Engineer: The target is a bacterial integron gene cassette protein: MNEEQARRVVGDINAYLQQKLWFDFEVMEYQGDTLTIMGSLDISAPHDVEIRFKGVFFVSLPLEWKTDTATPPLRLMAGEEAVGLNQRFKVEQGHHIFRFTPEYYPEDFGCLVCAQAVSFEVMTPVS

The starting binder is: MKRRVYIVRAELENEEGEEIKLVILRSIPESDEDGEEAEEEFYEKVDELIEELVDSGSWELIGEEDYLVIVEVN

Predicted structure:
């Protein structure tokens, strides 16, 4: 996945998430090289979306958080900020740096996922 | 292909008694000849990140669990 593709997918994820006022996020599982984050509108119901990061190199996340969707909940890091993070964490070529924006989390802890690719799936309600 | 996955789960608490649980993870190829050096660098980075949280506010580390998992990726 190149940078243009990653930016497009992040844009699509945010377009979905920003249709709602809030999402609750939780680290769902890490299996193989894939990290799955689930997003929920109602924590007492089945989750509404899965965000999957493949080819994971580095993660620094809370186990759960919530995000006001007035601003994009997920960002692809770029420019000088991405260069600094790549150097700090010795990120290998072919990885992108993604950042979540939690509401009540210490801002000094970056909420970062470094991975080769990202995708998402909107869950179909079980009736 | 096999990968080594180093995982740290940490718990911090502020002065108000609020707690946060974190996961910090690094994956490297199993065939990486610098495995011991990569492990040391990871834990040094983990210490650095946690210390930044502690220094930036009233957070205190109250728990830490370290894991190493070997996984097959196809």
């Amino acid at each position: 996945m190149n940078e243009e593709q990653a930016r497009r997918v992040v844009g699509d994820i945010n377009a979905y998430l920003q249709q709602k006022l809030w999402f609750d996020f939780e680290v769902m599982e890490y299996q193989g090289d894939t990290l799955t984050i689930m997003g929920s509108l109602d924590i007492s119901a089945p989750h509404d979306v899965e965000i999957r990061f493949k080819g994971v190199f580095f993660v620094s996340l809370p186990l759960e958080w919530k995000t006001d969707t007035a601003t994009p909940p997920l960002r692809l890091m770029a420019g000088e900020e991405a260069v600094g993070l790549n150097q700090r964490f010795k990120v290998e070529q072919g990885h992108h740096i993604f950042r979540f924006t939690p509401e009540y989390y210490p801002e000094d802890f970056g909420c970062l996922v470094c991975a080769q690719a990202v995708s998402f799936e909107v869950m179909t309600p079980v009736s | 292909m096999k990968r080594r996955v180093y995982i740290v789960r940490a718990e911090l608490e502020n002065e108000e008694g609020e707690e946060i649980k974190l996961v910090i993870l690094r994956s490297i190829p199993e065939s990486d000849e610098d495995g011991e050096e990569a492990e040391e660098e990871f834990y040094e980075k983990v210490d650095e990140l946690i210390e930044e949280l502690v220094d930036s506010g009233s957070w205190e580390l109250i728990g830490e669990e370290d894991y190493l998992v070997i996984v097959e990726v196809n």

Analyst: Every structure and binding outcome here is computed, not measured.

Engineer: The binder's Val23 touches the target's Leu61 and Leu63 and pairs backbones with Leu61. With phenylalanine in place of Val23, how well does it bind?

Analyst: About as well as before, by prediction, so the starting binder remains the current lead. Phenylalanine keeps the backbone hydrogen bond and meets the target's Val59 and Leu63, a patch that seems to accept extra hydrophobic bulk without rewarding it.

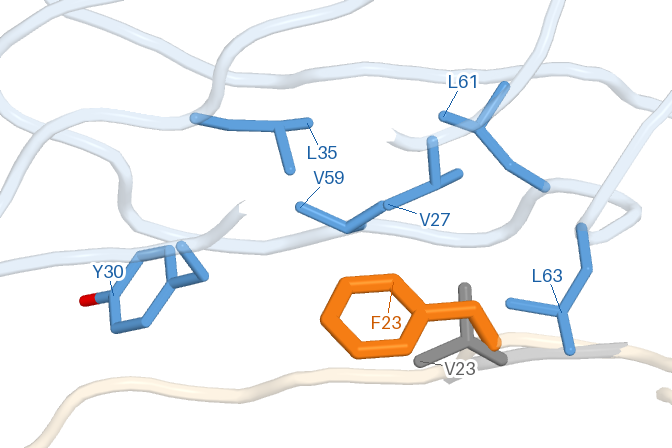
Phenylalanine (orange) in place of Val23 (gray), with target residues including Val59, Leu61 and Leu63 in blue. Each close-up shows one of several predicted models, with close polar atoms joined by dashes; the text follows the consensus of the predictions, so the two can differ.

Engineer: The binder's Lys21 rests against the target's Leu63, and their backbones hydrogen-bond. Does glutamate in place of Lys21 tighten binding?

Analyst: No, predicted binding is essentially unchanged, and lysine stays. Both contacts survive the charge reversal, probably because neither needs a charge.

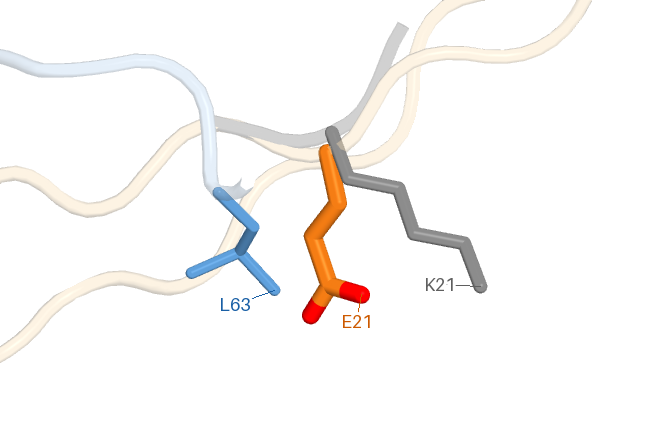
Glutamate in place of Lys21, beside the target's Leu63.

Engineer: The binder's Arg26 lies against the target's Phe57. Would a mutant with valine in place of Arg26 be preferred?

Analyst: No, the current lead is predicted to bind far better. The mutant cannot be placed reliably on the target, so there are no contacts to interpret. The position may need length, positive charge or both.

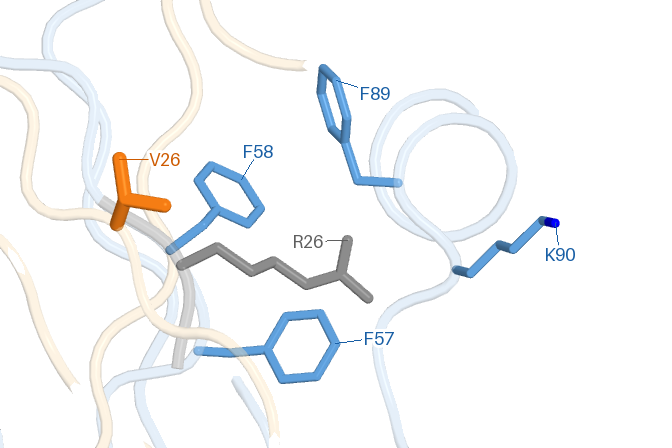
Valine in place of Arg26, with the target's Phe57, Phe58, Phe89 and Lys90.

Engineer: Glu48, on the binder's helix, forms a salt bridge with the target's Arg88. With lysine in place of Glu48, is binding less or more avid?

Analyst: Far less avid, by prediction. Lysine finds no lasting partner, and the binder's Leu49 loses the target's Phe89. Putting a positive charge where an acid paired with arginine is the likely problem.

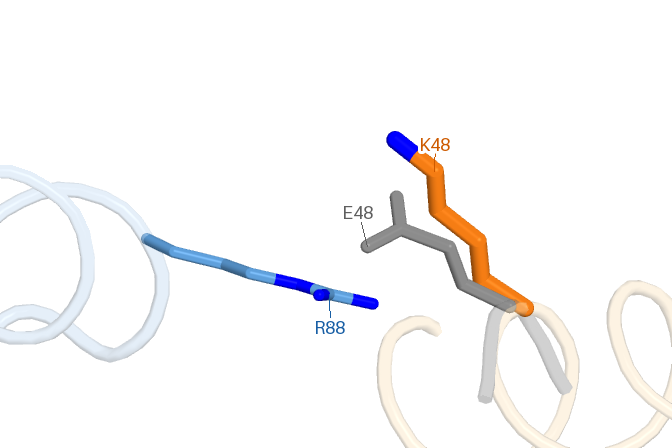
Lysine in place of Glu48, with the target's Arg88.

Engineer: Back at the binder's Val23, beside the target's Leu61 and Leu63, how would you classify the effect of arginine in its place?

Analyst: Predicted binding is greatly decreased. The binder sits differently, with Arg23 bonding through its backbone to the target's Val59 and Leu61, touching Ser60 and approaching the like-charged Arg88. The original hydrophobic patch probably accommodates a charge poorly.

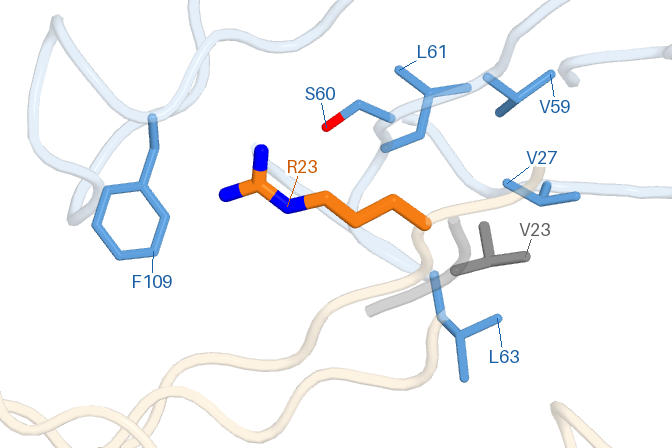
Arginine in place of Val23, with target residues including Val59, Ser60 and Leu61.

Engineer: Glu52, on the binder's helix, also forms a salt bridge with the target's Arg88. With isoleucine in place of Glu52, how well does it bind?

Analyst: Better than before, by prediction, and this mutant becomes the current lead. Ile52 nestles against the target's Pro106, Asp108 and Phe109. The binder's Arg26, Ser27 and Leu53 also gain contact with the target's Phe58, Phe57 and Tyr105, respectively. Covering proline and phenylalanine plausibly outweighs the lost bridge, especially as Glu48 still pairs with that arginine.

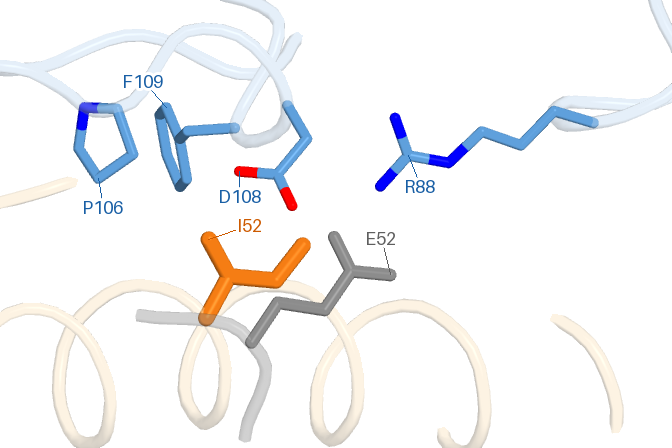
Isoleucine in place of Glu52, with the target's Arg88, Pro106, Asp108 and Phe109.

Engineer: Does arginine in place of Lys21, the binder's backbone partner for the target's Leu63, bind more tightly than the current lead?

Analyst: No, modelled binding is essentially unchanged, so the edit is dropped. Arginine keeps the contacts and adds a salt bridge to the target's Glu64, perhaps too exposed to water to matter.

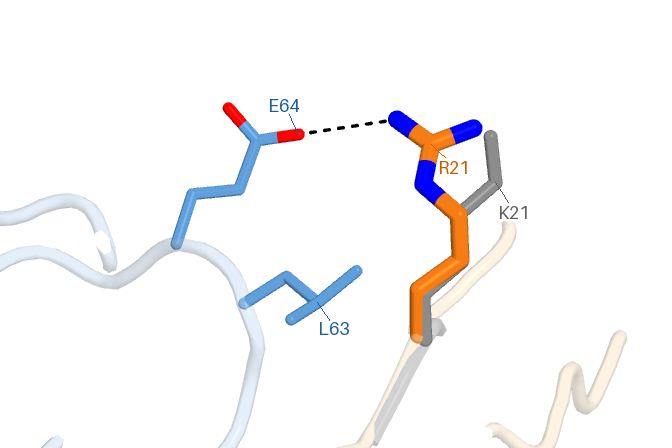
Arginine in place of Lys21, with the target's Leu63 and Glu64.

Engineer: Val71, on the binder's third strand, touches Gly32 in a target loop. Would isoleucine in place of Val71 be preferred?

Analyst: Yes, it is predicted to bind better, and it joins Ile52 in the current lead. Ile71 reaches both Gly32 and Asp33 of the target, so its extra carbon may improve the fit. Elsewhere, the binder's Arg26 trades contact with the target's Phe58 for hydrogen bonds to the backbone of Phe89 and Lys90, which could also contribute.

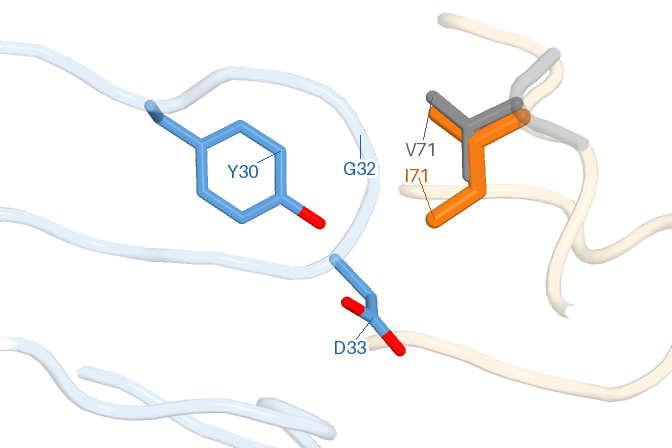
Isoleucine in place of Val71, with the target's Tyr30, Gly32 and Asp33.

Engineer: The binder's Leu25 sits against the target's Tyr30 and Val59, pairing backbones with the latter. Is binding less or more avid with threonine in place of Leu25?

Analyst: Much less avid, the prediction says. Threonine keeps those contacts and adds hydrogen bonds to both residues, but the binder's Val5 loses the target's Tyr30, and its Ile24 loses Phe58. A shorter side chain that branches near the backbone probably fills this site poorly.

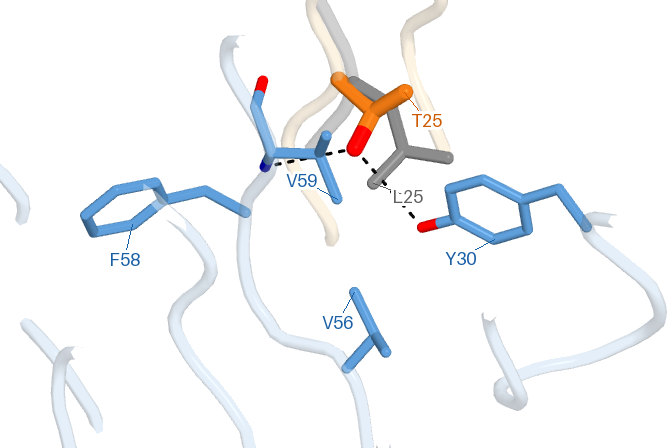
Threonine in place of Leu25, with the target's Tyr30, Val56, Phe58 and Val59.

Engineer: Glu11, on the binder's first strand, has no consistent contact with the target. Classify the effect of phenylalanine in place of Glu11.

Analyst: Predicted binding is about unchanged, and glutamate stays. The ring finds no partner either, presumably because it lies outside the interface.

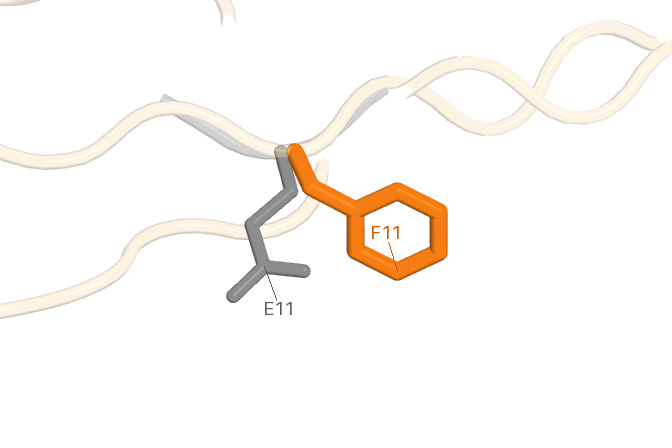
Phenylalanine in place of Glu11, with no target residue near enough to show.

Engineer: The binder's Arg26 now touches the target's Phe57 and bonds to its backbone at Phe89 and Lys90. With lysine in place of Arg26, how well does it bind?

Analyst: It is expected to bind about as well, so arginine stays. Lysine gives up those bonds and lies along the target's Phe57 and Phe58. Taken with the valine mutant, this suggests that a long, positive side chain matters more than those particular bonds.

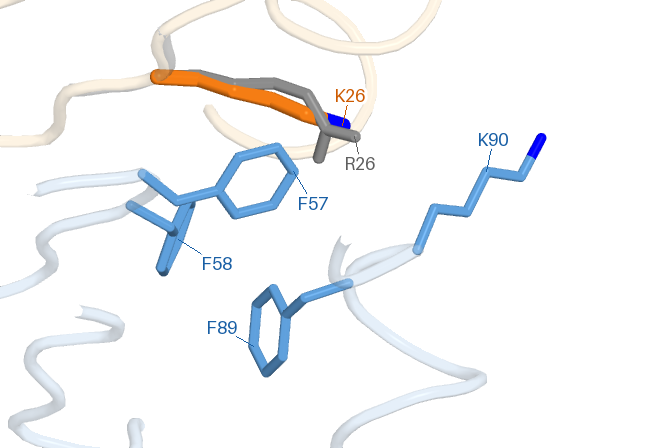
Lysine in place of Arg26, with the target's Phe57, Phe58, Phe89 and Lys90.

Engineer: Where the binder's Leu25 meets the target's Tyr30 and Val59, does valine in its place tighten binding?

Analyst: No, predicted binding is far weaker. Valine keeps the same partners and backbone bond, so the contacts alone don't explain it. Since nonpolar valine suffers as threonine does, leucine's reach and shape seem to be what count.

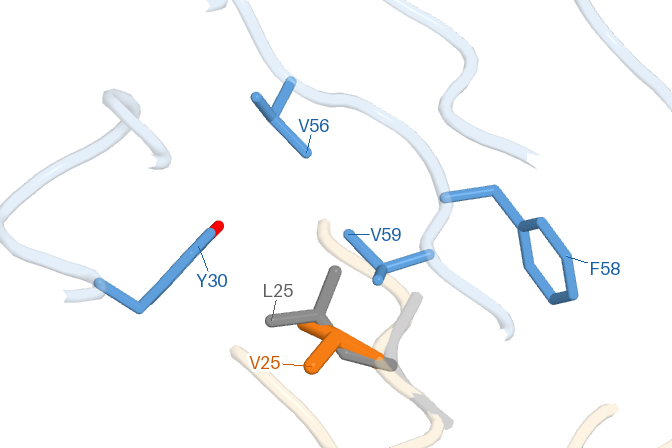
Valine in place of Leu25, with the target's Tyr30, Val56, Phe58 and Val59.

Engineer: Lys45, on the binder's helix, touches the target's Phe89 and hydrogen-bonds to the backbone of Arg88, near that residue's positive charge. Would alanine in place of Lys45 be preferred?

Analyst: No, the prediction strongly favors the current lead. Alanine still touches Phe89 but loses the hydrogen bond, while the binder's Leu49 and Ile52 lose the target's Phe89 and Pro106, respectively. A new salt bridge from the binder's Glu37 to the target's Lys90 does not compensate. Lysine's reach and bonding apparently outweigh any repulsion.

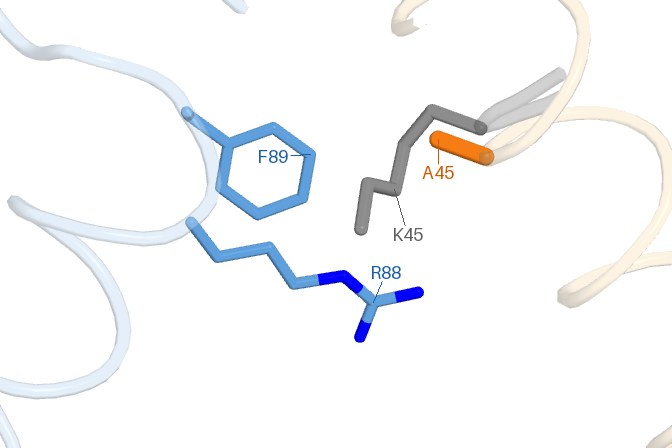
Alanine in place of Lys45, with the target's Arg88 and Phe89.

Engineer: Ser56, on the binder's helix, touches the target's Pro106. Is binding less or more avid with glycine in place of Ser56?

Analyst: Far less avid, as modelled. Glycine makes no stable contact, and the binder's Ile71 loses the target's Asp33. Removing the side chain probably uncovers the proline, and glycine's flexibility may loosen the helix.

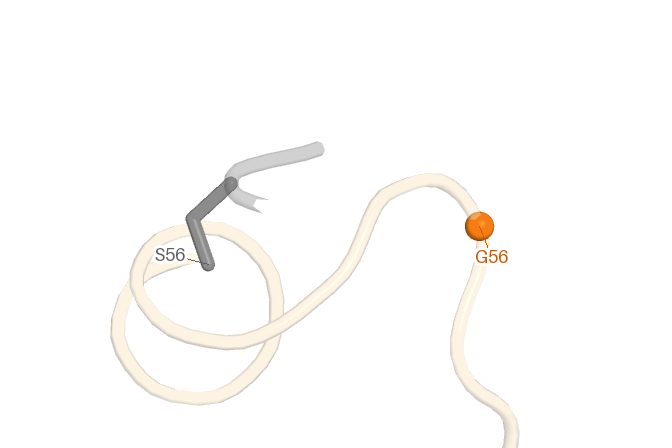
Glycine in place of Ser56, with the old binder overlaid on the new pose and no target residue near enough to show.

Engineer: The binder's Glu41 leans on the target's Lys90 and forms a salt bridge with it. Classify the effect of lysine in place of Glu41.

Analyst: Computed binding is sharply decreased. Two positive charges now sit together, and the binder's Arg26 and Lys45 lose their bonds to the target's backbone at Lys90 and Arg88. Repulsion likely unsettles this side of the interface.

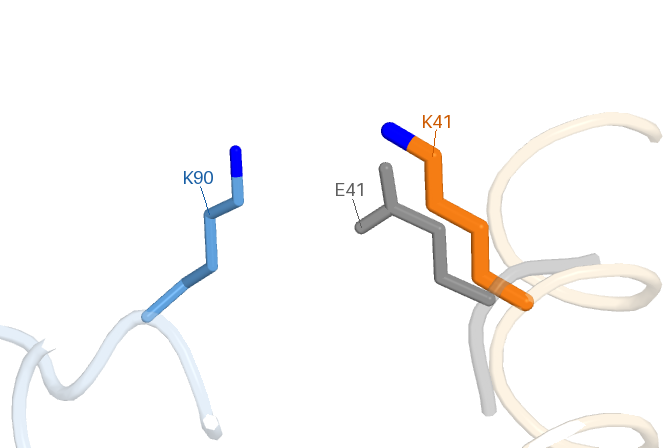
Lysine in place of Glu41, with the target's Lys90.

Engineer: Val69, on the binder's third strand, makes no lasting contact with the target. With lysine in place of Val69, how well does it bind?

Analyst: Less well, by prediction. Lysine only grazes the target's Tyr30, while the binder's Ile24 and Ile52 lose the target's Phe58 and Phe109. Valine suits strands and may support the interface indirectly, though the cause is uncertain.

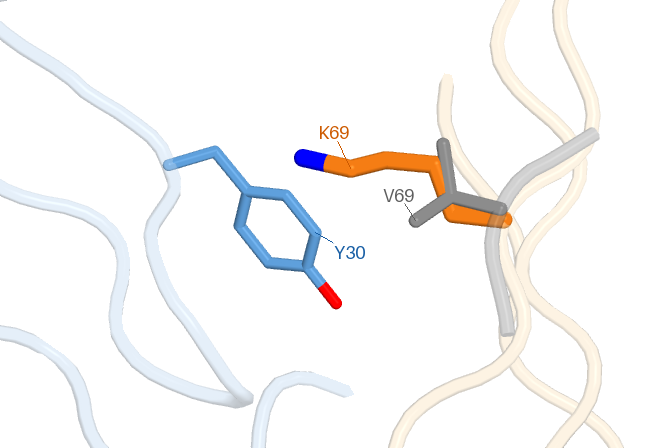
Lysine in place of Val69, with the target's Tyr30.

Engineer: Which design comes out best overall?

Analyst: The one with isoleucine in place of both Glu52 and Val71. It is predicted to bind better than the start, with a confidently modelled interface: MKRRVYIVRAELENEEGEEIKLVILRSIPESDEDGEEAEEEFYEKVDELIEILVDSGSWELIGEEDYLVIIEVN

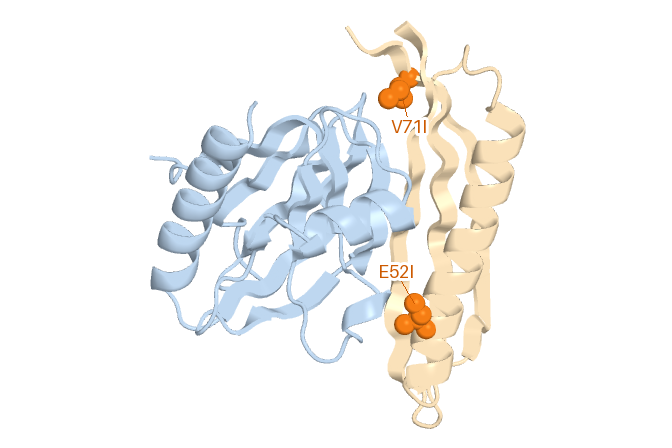
The final complex, with the target pale blue, the binder pale orange, and the binder's Ile52 and Ile71 as orange spheres.

Engineer: What does this target want from a binder?

Analyst: The predictions favor a strand that pairs backbones with the target through binder positions 21, 23, 25 and 27. Position 21 tolerates either charge, 23 suits a hydrophobic residue, 25 prefers leucine against the target's Tyr30 and Val59, and 26 takes arginine or lysine.

On the binder's helix, they favor glutamates at 41 and 48 facing the target's Lys90 and Arg88, lysine at 45 reaching its backbone, and isoleucine at 52 and serine at 56 by its Pro106. Isoleucine at binder position 71 suits the target's Gly32 loop.

They argue against positive charge at binder positions 23, 41, 48 and 69, and against shortening the side chains at 25, 26, 45 and 56. An added salt bridge or hydrogen bond does not by itself improve predicted binding, and both gains come from placing a hydrophobic side chain where it meets more of the target.